Mutations of a minibinder against bacterial thiopurine S-methyltransferase

Target sequence: MNWEECYQKKEVFWNKGRPSPPLQQYLERYPVRGRALVPGCGHGHEVALAVEHGLDAVGLDLAPTAIAEARALYPKLAARFVVGDLFNPPAALRSAFDIVLEHTCLSGLHPTLRADYRRGIDLTLRPGGLLIGVWFIDPQLAPGEQGPPFAFPVSGLTALFADGYEIVHDSVPDVSFDKRAGRERVRVLRRAG

Starting binder: NMITEKEVRELLKELGLSEEQQDEAVEVLREFKREHPDGTEEDLQEFLAEKSSEAYDSGENKDLPGMLTNVAIEVEQRIKQ

This is the structural model for those sequences.
């Protein structure tokens, strides 16, 4: 999927105009501190949410249009948004984060790129840091559709991070955007080290 | 070609940052030139990453870490060209 093309065409149906309700609920219940990366940040709603909760958040997206629109939506946070590639992160972002906040970045990636996603997380998240994810498990694709969002069963999520990460929280959220109820998993992983 | 103070200001201005914010980032560039007069663009990139981390740890200027990260990314792109 060419995400820049999607933003230019306004085909951004995953963007609900506000931050993820399960992520907001998690951060309210389990305060965290530190520097946070939001990969695939899109329009920046989760960056804004993180800042609201006291995190030093950086939003990263490969799509320049998404970043330009995020800066327009959140002008006071403009310096927090960067155009870049999670798979080959800029040196300034490597081993720089205590927290990675995941919402709809992985589900937007073709399954063949999941190992590259894991590598990008490993390159940016410090040992001992937390990967806090709202993982989109069941996209309810129409017959013949492959994605995005791509189907990603819980067993696949477990396998992707089996080596080097420990599950420290795992729940089915009781809040969600309309039409996402029952399709998401809140799973938090601590990087070994 | 090493990124100039003018180019840093233009980058940050395009991001919507104030002249005062631009001054803060330019001062880090000036500090690099004083401490590393023979420094390479690769040395500058490393210095910016270190200063971003220090700015984060101090907590005194919430915008400085992000500004320095954006400059470091621009420097990295120039190195690749």
């Amino acid at each position: 999927m060419n995400w820049e093309e999607c933003y230019q065409k306004k085909e951004v149906f995953w963007n609900k105009g506000r931050p993820s309700p399960p992520l907001q609920q998690y951060l309210e219940r389990y305060p965290v501190r530190g520097r946070a990366l939001v990969p695939g940040c899109g329009h920046g709603h989760e960056v804004a949410l993180a800042v609201e909760h006291g995190l030093d958040a950086v939003g990263l997206d490969l799509a320049p249009t998404a970043i330009a629109e995020a800066r327009a939506l959140y002008p006071k946070l403009a310096a927090r948004f960067v155009v870049g590639d999670l798979f080959n992160p800029p040196a300034a972002l490597r081993s720089a984060f205590d927290i990675v906040l995941e919402h709809t970045c992985l589900s937007g990636l073709h399954p063949t790129l999941r190992a590259d996603y894991r590598r990008g997380i490993d390159l940016t998240l410090r040992p001992g840091g937390l990967l806090i994810g709202v993982w989109f498990i069941d996209p309810q694709l129409a017959p013949g559709e492959q994605g995005p969002p791509f189907a990603f069963p819980v067993s696949g999520l477990t396998a992707l991070f089996a080596d080097g990460y420990e599950i420290v929280h795992d729940s089915v959220p009781d809040v969600s955007f309309d039409k996402r109820a029952g399709r998401e998993r809140v799973r938090v992983l601590r990087r070994a080290g | 070609n090493m990124i100039t103070e003018k180019e840093v200001r233009e980058l940050l201005k395009e991001l919507g940052l104030s002249e005062e914010q631009q001054d803060e980032a330019v001062e880090v560039l000036r500090e690099f030139k004083r401490e590393h007069p023979d420094g390479t663009e690769e040395d500058l990139q490393e210095f910016l990453a270190e200063k971003s981390s220090e700015a984060y740890d101090s907590g005194e200027n919430k915008d400085l870490p992000g500004m320095l990260t954006n400059v470091a990314i621009e420097v990295e792109q120039r190195i690749k060209q």

Every structure and every effect on binding described here was predicted by computation, not measured.

The first mutant was T69M+N70M, in the binder's fourth helix. Thr69 had hydrogen-bonded to target Arg35 and touched Leu93, while Asn70 had hydrogen-bonded to target Arg71 and the Ala79 backbone. The mutant was predicted to bind much better and became the baseline. The hydrogen bonds disappeared, leaving Met69 against target Leu93 and Met70 against Ala79. These nonpolar residues probably suited flexible, hydrophobic partners, though neither mutation could be credited separately.

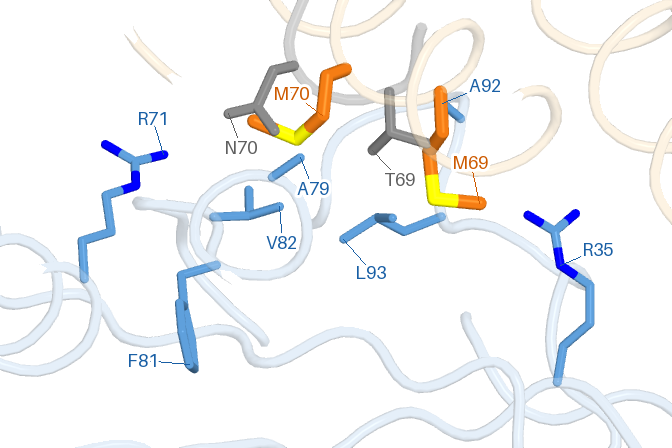
T69M+N70M near target Arg35, Arg71, Ala79 and Leu93, with old side chains gray, new ones orange and target residues blue. Throughout, dashed lines are the polar contacts of just the one model drawn; the discussion ignores those that don't recur across predictions.

In E41D+I73V, binder Glu41 had no lasting target contact, whereas Ile73 had rested against target Val82, Pro90 and Leu93. Predicted binding improved, and both mutations were kept. Asp41 stayed clear of the target, and Val73 retained only Pro90. A smaller side chain may have eased the fit, but the contacts did not explain the gain.

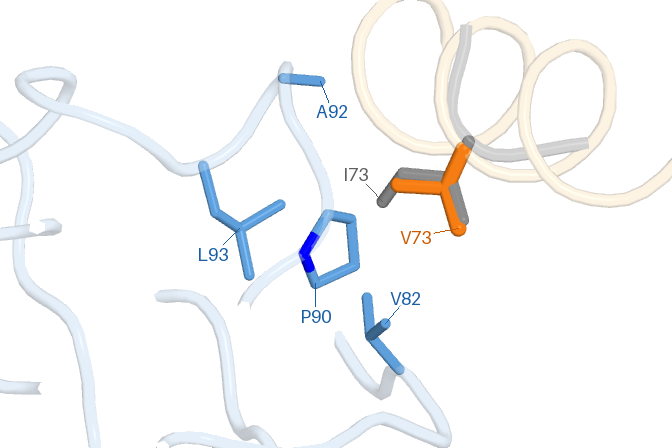
I73V beside target Val82, Pro90 and Leu93.

Y56E+P65L replaced the binder's third-helix Tyr56, which lay against target Gly34, Arg35 and Asp56 and hydrogen-bonded to the Gly34 backbone, and Pro65, which grazed the same Arg35 and Asp56. This pair was predicted to bind much worse and was dropped. It could not be placed reliably on the target. Exchanging a ring for a negative charge near the target's aspartate was a plausible cause, as was losing the proline.

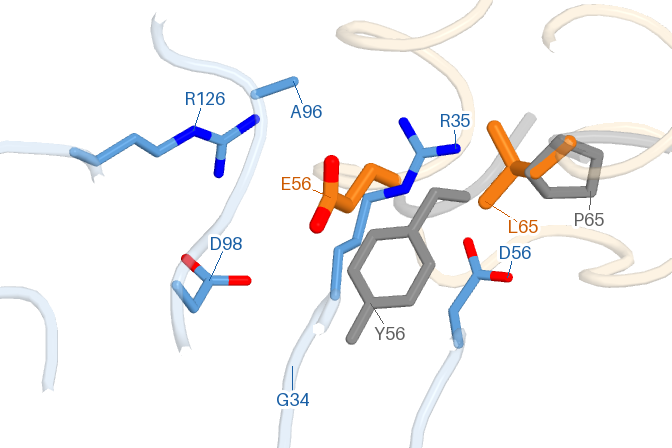
Y56E+P65L laid onto the baseline pose, near target Gly34, Arg35 and Asp56.

S52W+D57E changed two residues in the third helix. Binder Ser52 had hydrogen-bonded to target Arg35, and Asp57 had no regular partner. The prediction was for worse binding, so the baseline stood. Trp52 touched target Arg35 and Val58 and hydrogen-bonded to Asp56, while Glu57 remained free. The binder shifted, with Met69 leaving target Phe97 and Leu15 leaving Ala78, which suggested that the bulky indole fitted only by displacing other contacts.

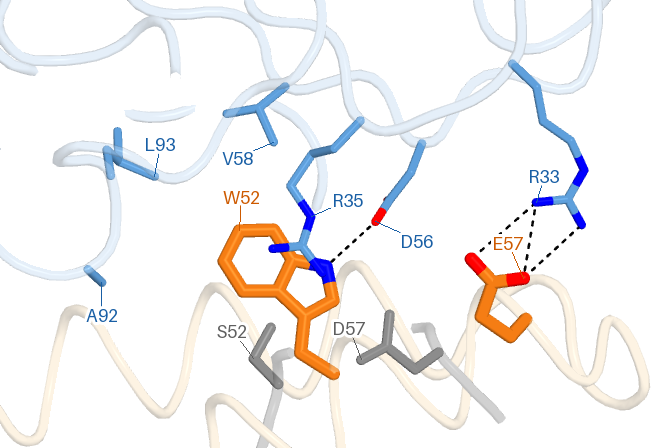
S52W+D57E with target Arg35, Asp56 and Val58.

Next came K62E+E76I. Binder Lys62, in a loop, had brushed target Arg80; Glu76 had lain against target Pro90 and Ala91 and hydrogen-bonded to the Ala91 backbone. Binding was predicted to be far worse, and the pair was set aside. No dependable complex emerged. An isoleucine side chain cannot make the glutamate's hydrogen bond, which may have mattered, but the charge reversal at position 62 could also have contributed.

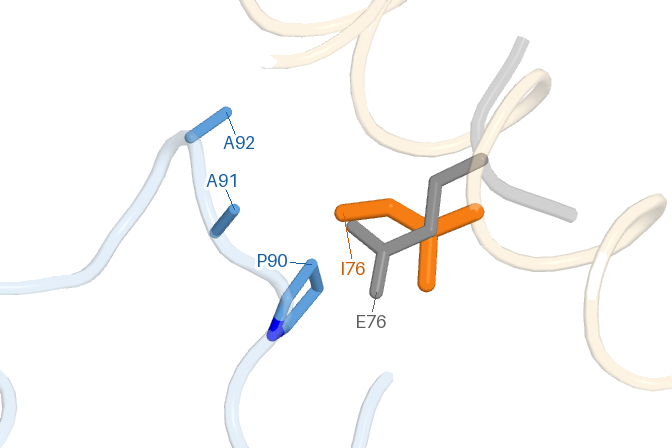
E76I beside target Pro90, Ala91 and Ala92.

S52I+Y56D altered both the binder serine that hydrogen-bonded to target Arg35 and the tyrosine covering target Gly34, Arg35 and Asp56. The mutant was predicted to bind much worse and was discarded. Ile52 only skimmed target Arg35 and Ala92. The binder's new Asp56 formed a salt bridge with target Arg35 but also sat close to the target's own Asp56. Repulsion, together with the lost ring and serine hydrogen bond, probably outweighed the salt bridge.

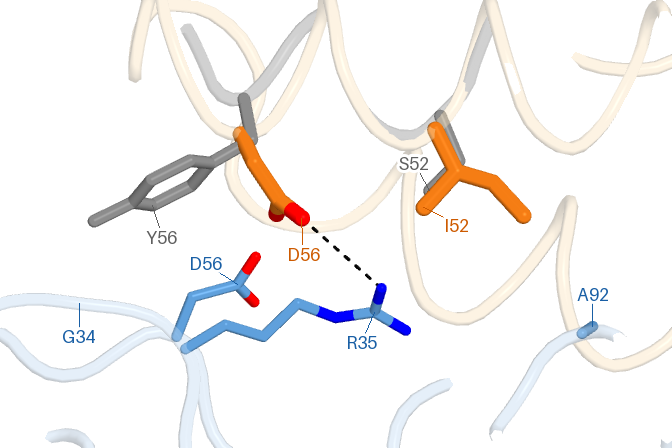
S52I+Y56D near target Gly34, Arg35, Asp56 and Ala92.

In S53E+M70K, binder Ser53 had been in only faint contact with target Arg35, and Met70 had leaned on target Ala79. Predicted binding fell sharply, and neither mutation was kept. Glu53 made salt bridges with target Arg35 and Arg126, but Lys70 put a positive charge near target Arg71. That repulsion, in place of a nonpolar contact, seemed the likelier cause, although the pair left the glutamate's own effect unknown.

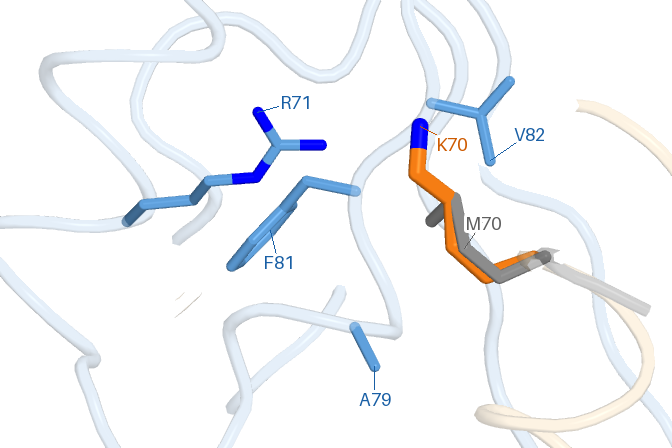
M70K with target Arg71, Ala79, Phe81 and Val82.

P65K was tried alone, at the fourth-helix binder proline that lightly touched target Arg35 and Asp56. It was predicted to bind far worse and was rejected. Lys65 merely grazed target Arg35, and binder Met69 now met that arginine too. So small a change in contacts hardly explained the drop. Since the mutant containing Leu65 had also fared poorly, the proline's rigid backbone may have helped position this helix.

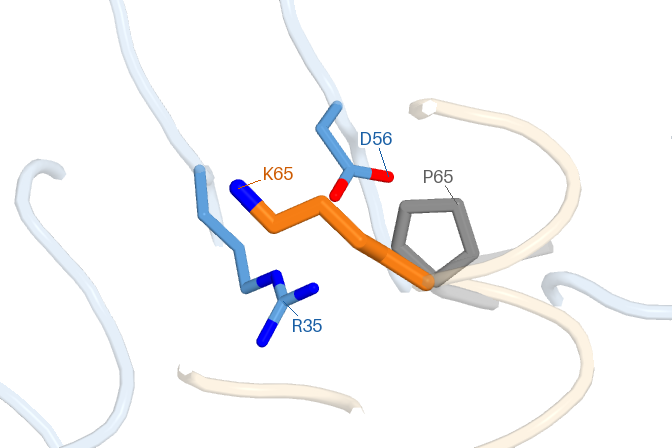
P65K beside target Arg35 and Asp56.

M69S+M70I replaced binder Met69, then against target Leu93 and Phe97, and Met70, against target Ala79. Much worse binding was predicted, and the methionines stayed. The mutant's position on the target was too uncertain to interpret. Serine was probably too short and polar for the leucine and phenylalanine, while the isoleucine's contribution could not be separated.

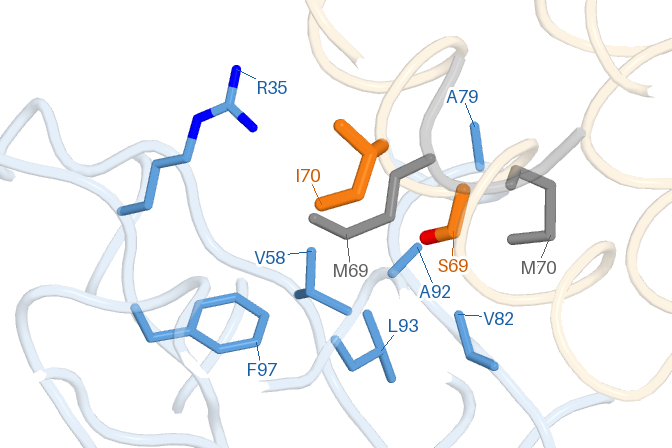
M69S+M70I among target Ala79, Val82, Leu93 and Phe97.

L15M+S18D moved to the binder's first helix and the following loop. Leu15 had touched target Arg71, Ala78 and Ala79, while Ser18 had no persistent contact. The pair was predicted to bind worse and was not adopted. Met15 kept target Arg71 and Ala78 but lost Ala79, Asp18 found no partner, and binder Met70 picked up target Phe81. Branched leucine may have filled this spot better than methionine.

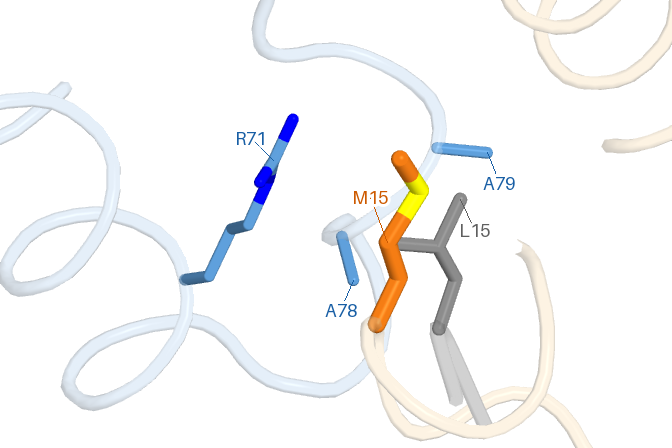
L15M next to target Arg71, Ala78 and Ala79.

Y56H changed only the binder tyrosine that covered target Gly34, Arg35 and Asp56 and hydrogen-bonded to the Gly34 backbone. This mutant was predicted to bind better and became the baseline. His56 touched the same residues but hydrogen-bonded to target Asp56 instead. The backbone of binder Lys62 also gained a hydrogen bond to target Arg80, and Met69 reached target Val58 and Ala92. The smaller ring apparently preserved the flat contact while offering the aspartate a donor, unlike the acidic residues tried here.

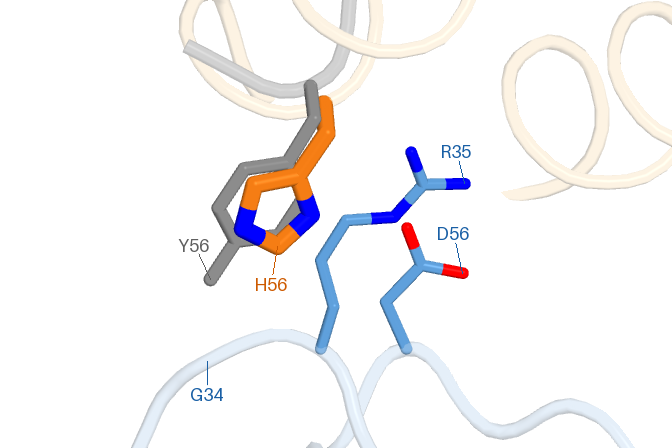
Y56H with target Gly34, Arg35 and Asp56.

For M69D+M70F, binder Met69 had been nestled among target Val58, Ala92, Leu93 and Phe97, with Met70 on target Ala79. The mutant was predicted to bind much worse, leaving the baseline unchanged. Asp69 traded the hydrophobic patch for a salt bridge with target Arg35, Phe70 still touched Ala79, and binder Ala49 lost target Ala92. Abandoning the patch was the probable cost, consistent with the mutant containing Ser69.

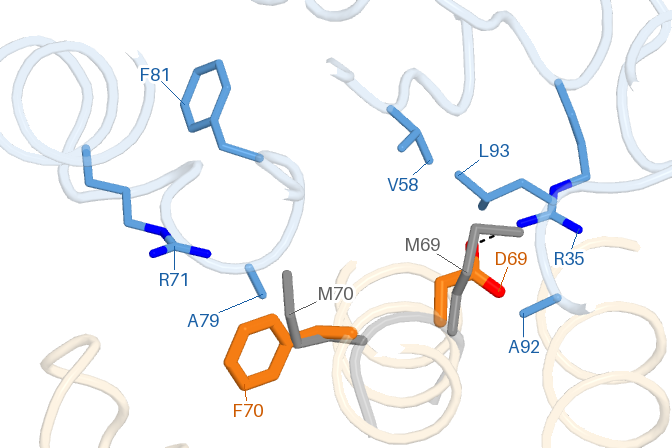
M69D+M70F near target Arg35, Val58, Ala79 and Leu93.

A49V+M70T changed binder Ala49, which touched target Ala92, and Met70, which touched target Ala79. Predicted binding was about the same, and the baseline was retained. Val49 kept the Ala92 contact, although binder Met69 lost it, and Thr70 hydrogen-bonded to the target's Ala79 backbone. Position 70 therefore seemed able to accept a small polar residue, unless the two mutations had offset each other.

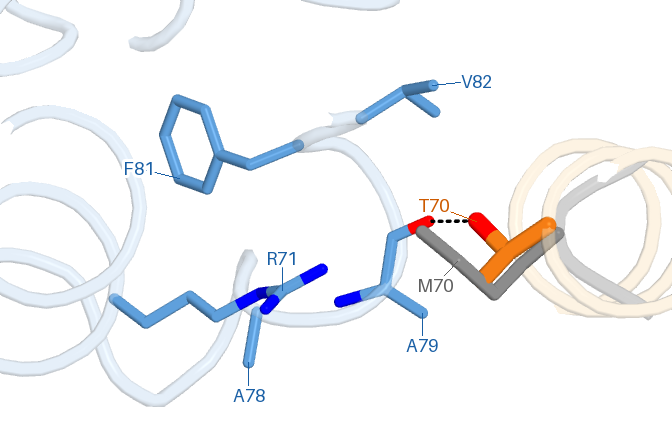
M70T beside target Arg71, Ala79 and Val82.

In L15M+S52R, binder Leu15 had rested against target Arg71, and Ser52 had hydrogen-bonded to target Arg35. Binding was predicted to be much worse, and the mutant was dropped. No trustworthy arrangement of the complex was found. Arg52 would have brought a long, positive side chain up to the target's arginine, a likely conflict, but Met15 had already appeared in a poorer mutant and may have shared the blame.

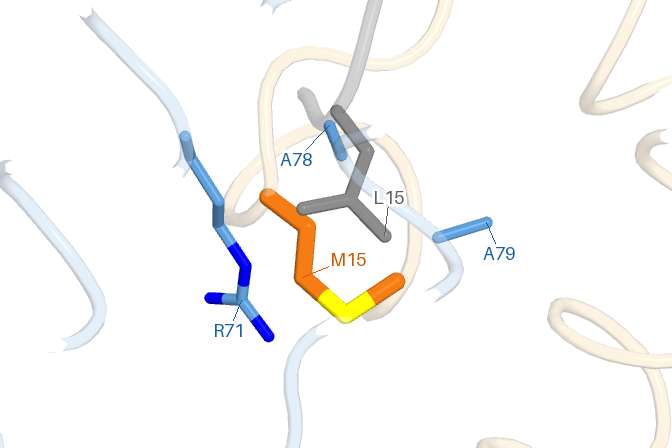
L15M with target Arg71, Ala78 and Ala79.

H56N replaced the binder histidine that lay across target Gly34, Arg35 and Asp56 and hydrogen-bonded to that aspartate. The prediction was for far worse binding, so histidine remained. Asn56 touched only target Arg35. Although asparagine can donate hydrogen bonds, it no longer engaged the aspartate. With tyrosine and histidine both outperforming it, this site appeared to reward the reach and flat face of a ring.

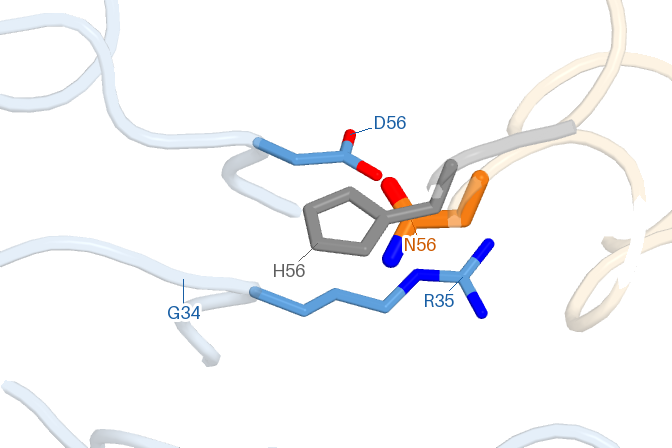
H56N near target Gly34, Arg35 and Asp56.

L17E+S53Q involved two marginal contacts, binder loop residue Leu17 with target Ala79 and Ser53 with target Arg35. The pair was predicted to bind better and became the baseline. Glu17 still only brushed Ala79, but Gln53 hydrogen-bonded to target Arg35 and Arg126, and binder Pro65 settled against target Asp56. The longer amide's reach to the arginines was the likelier explanation, though it was not tested alone. Glu53 had also reached them, but alongside Lys70, so the two could not be compared fairly.

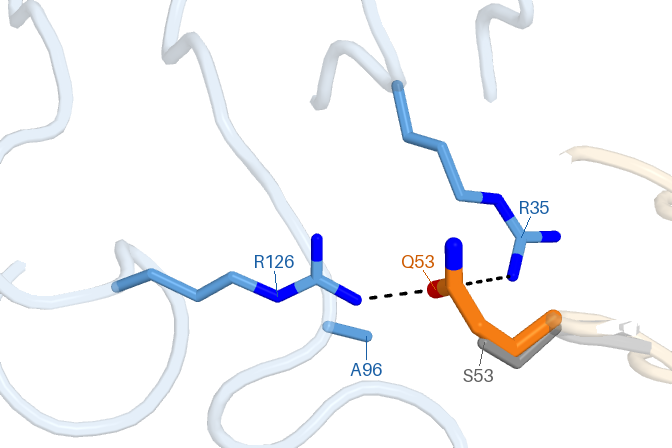
S53Q with target Arg35, Ala96 and Arg126.

G66A+M69L changed binder Gly66, which skimmed target Ala79, and Met69, which contacted target Val58, Leu93 and Phe97. Predicted binding hardly changed, and the mutations were not carried forward. Ala66 touched target Arg80, binder Asp63 formed a salt bridge with that arginine, and Leu69 touched target Ala92 instead of the methionine's partners. Gains around Arg80 may have balanced a poorer reach into the hydrophobic patch.

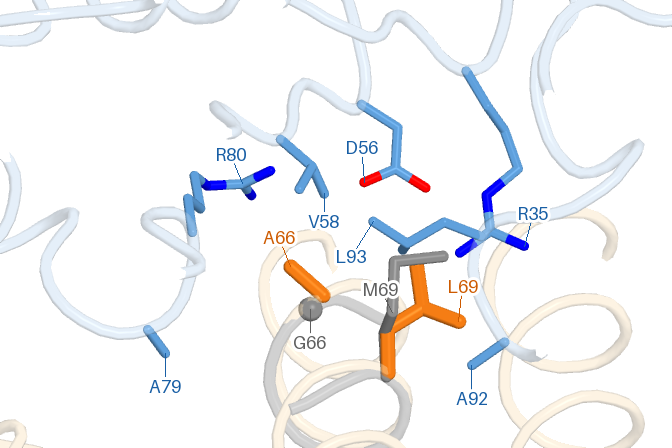
G66A+M69L among target Val58, Ala79, Arg80, Ala92 and Leu93.

The best design was the last baseline, carrying L17E+E41D+S53Q+Y56H+T69M+N70M+I73V. It was predicted to bind much better than the starting binder, with a confidently modelled interface.

Final binder: NMITEKEVRELLKELGESEEQQDEAVEVLREFKREHPDGTDEDLQEFLAEKSQEAHDSGENKDLPGMLMMVAVEVEQRIKQ

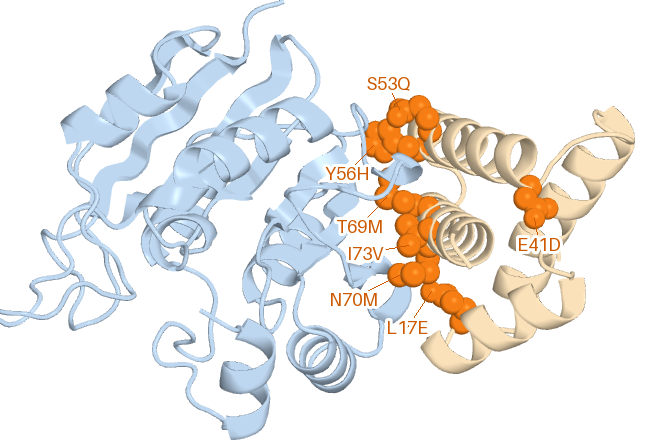
The whole final complex, with the target pale blue, the binder pale orange and side chains that differ from the start as orange spheres.

Along the binder's fourth helix, the predictions favored mostly nonpolar contacts: a long hydrophobic residue at 69 for target Val58, Leu93 and Phe97, methionine at 70 for Ala79 and Val82, and valine at 73 for Val82 and Pro90. Leucine at 69 and threonine at 70 were tolerated within pairs. The predictions also favored keeping binder Pro65, Glu76 with its hydrogen bond to the target's Ala91 backbone, and Leu15 against target Arg71, Ala78 and Ala79, although the last two were changed only in pairs.

In the third helix, they favored uncharged polar residues facing the target's arginines: a small serine at 52 for Arg35 and glutamine at 53 for Arg35 and Arg126. Position 56 did best with a ring, preferably histidine, that could cover target Gly34 and Arg35 and hydrogen-bond to Asp56. The features to avoid, mostly inferred from paired mutations, were bulk at binder position 52, acids or asparagine at 56, short polar residues at 69 and positive charge at 70. A new salt bridge to target Arg35 never rescued predicted binding when it came with a nearby like charge or the loss of hydrophobic contact.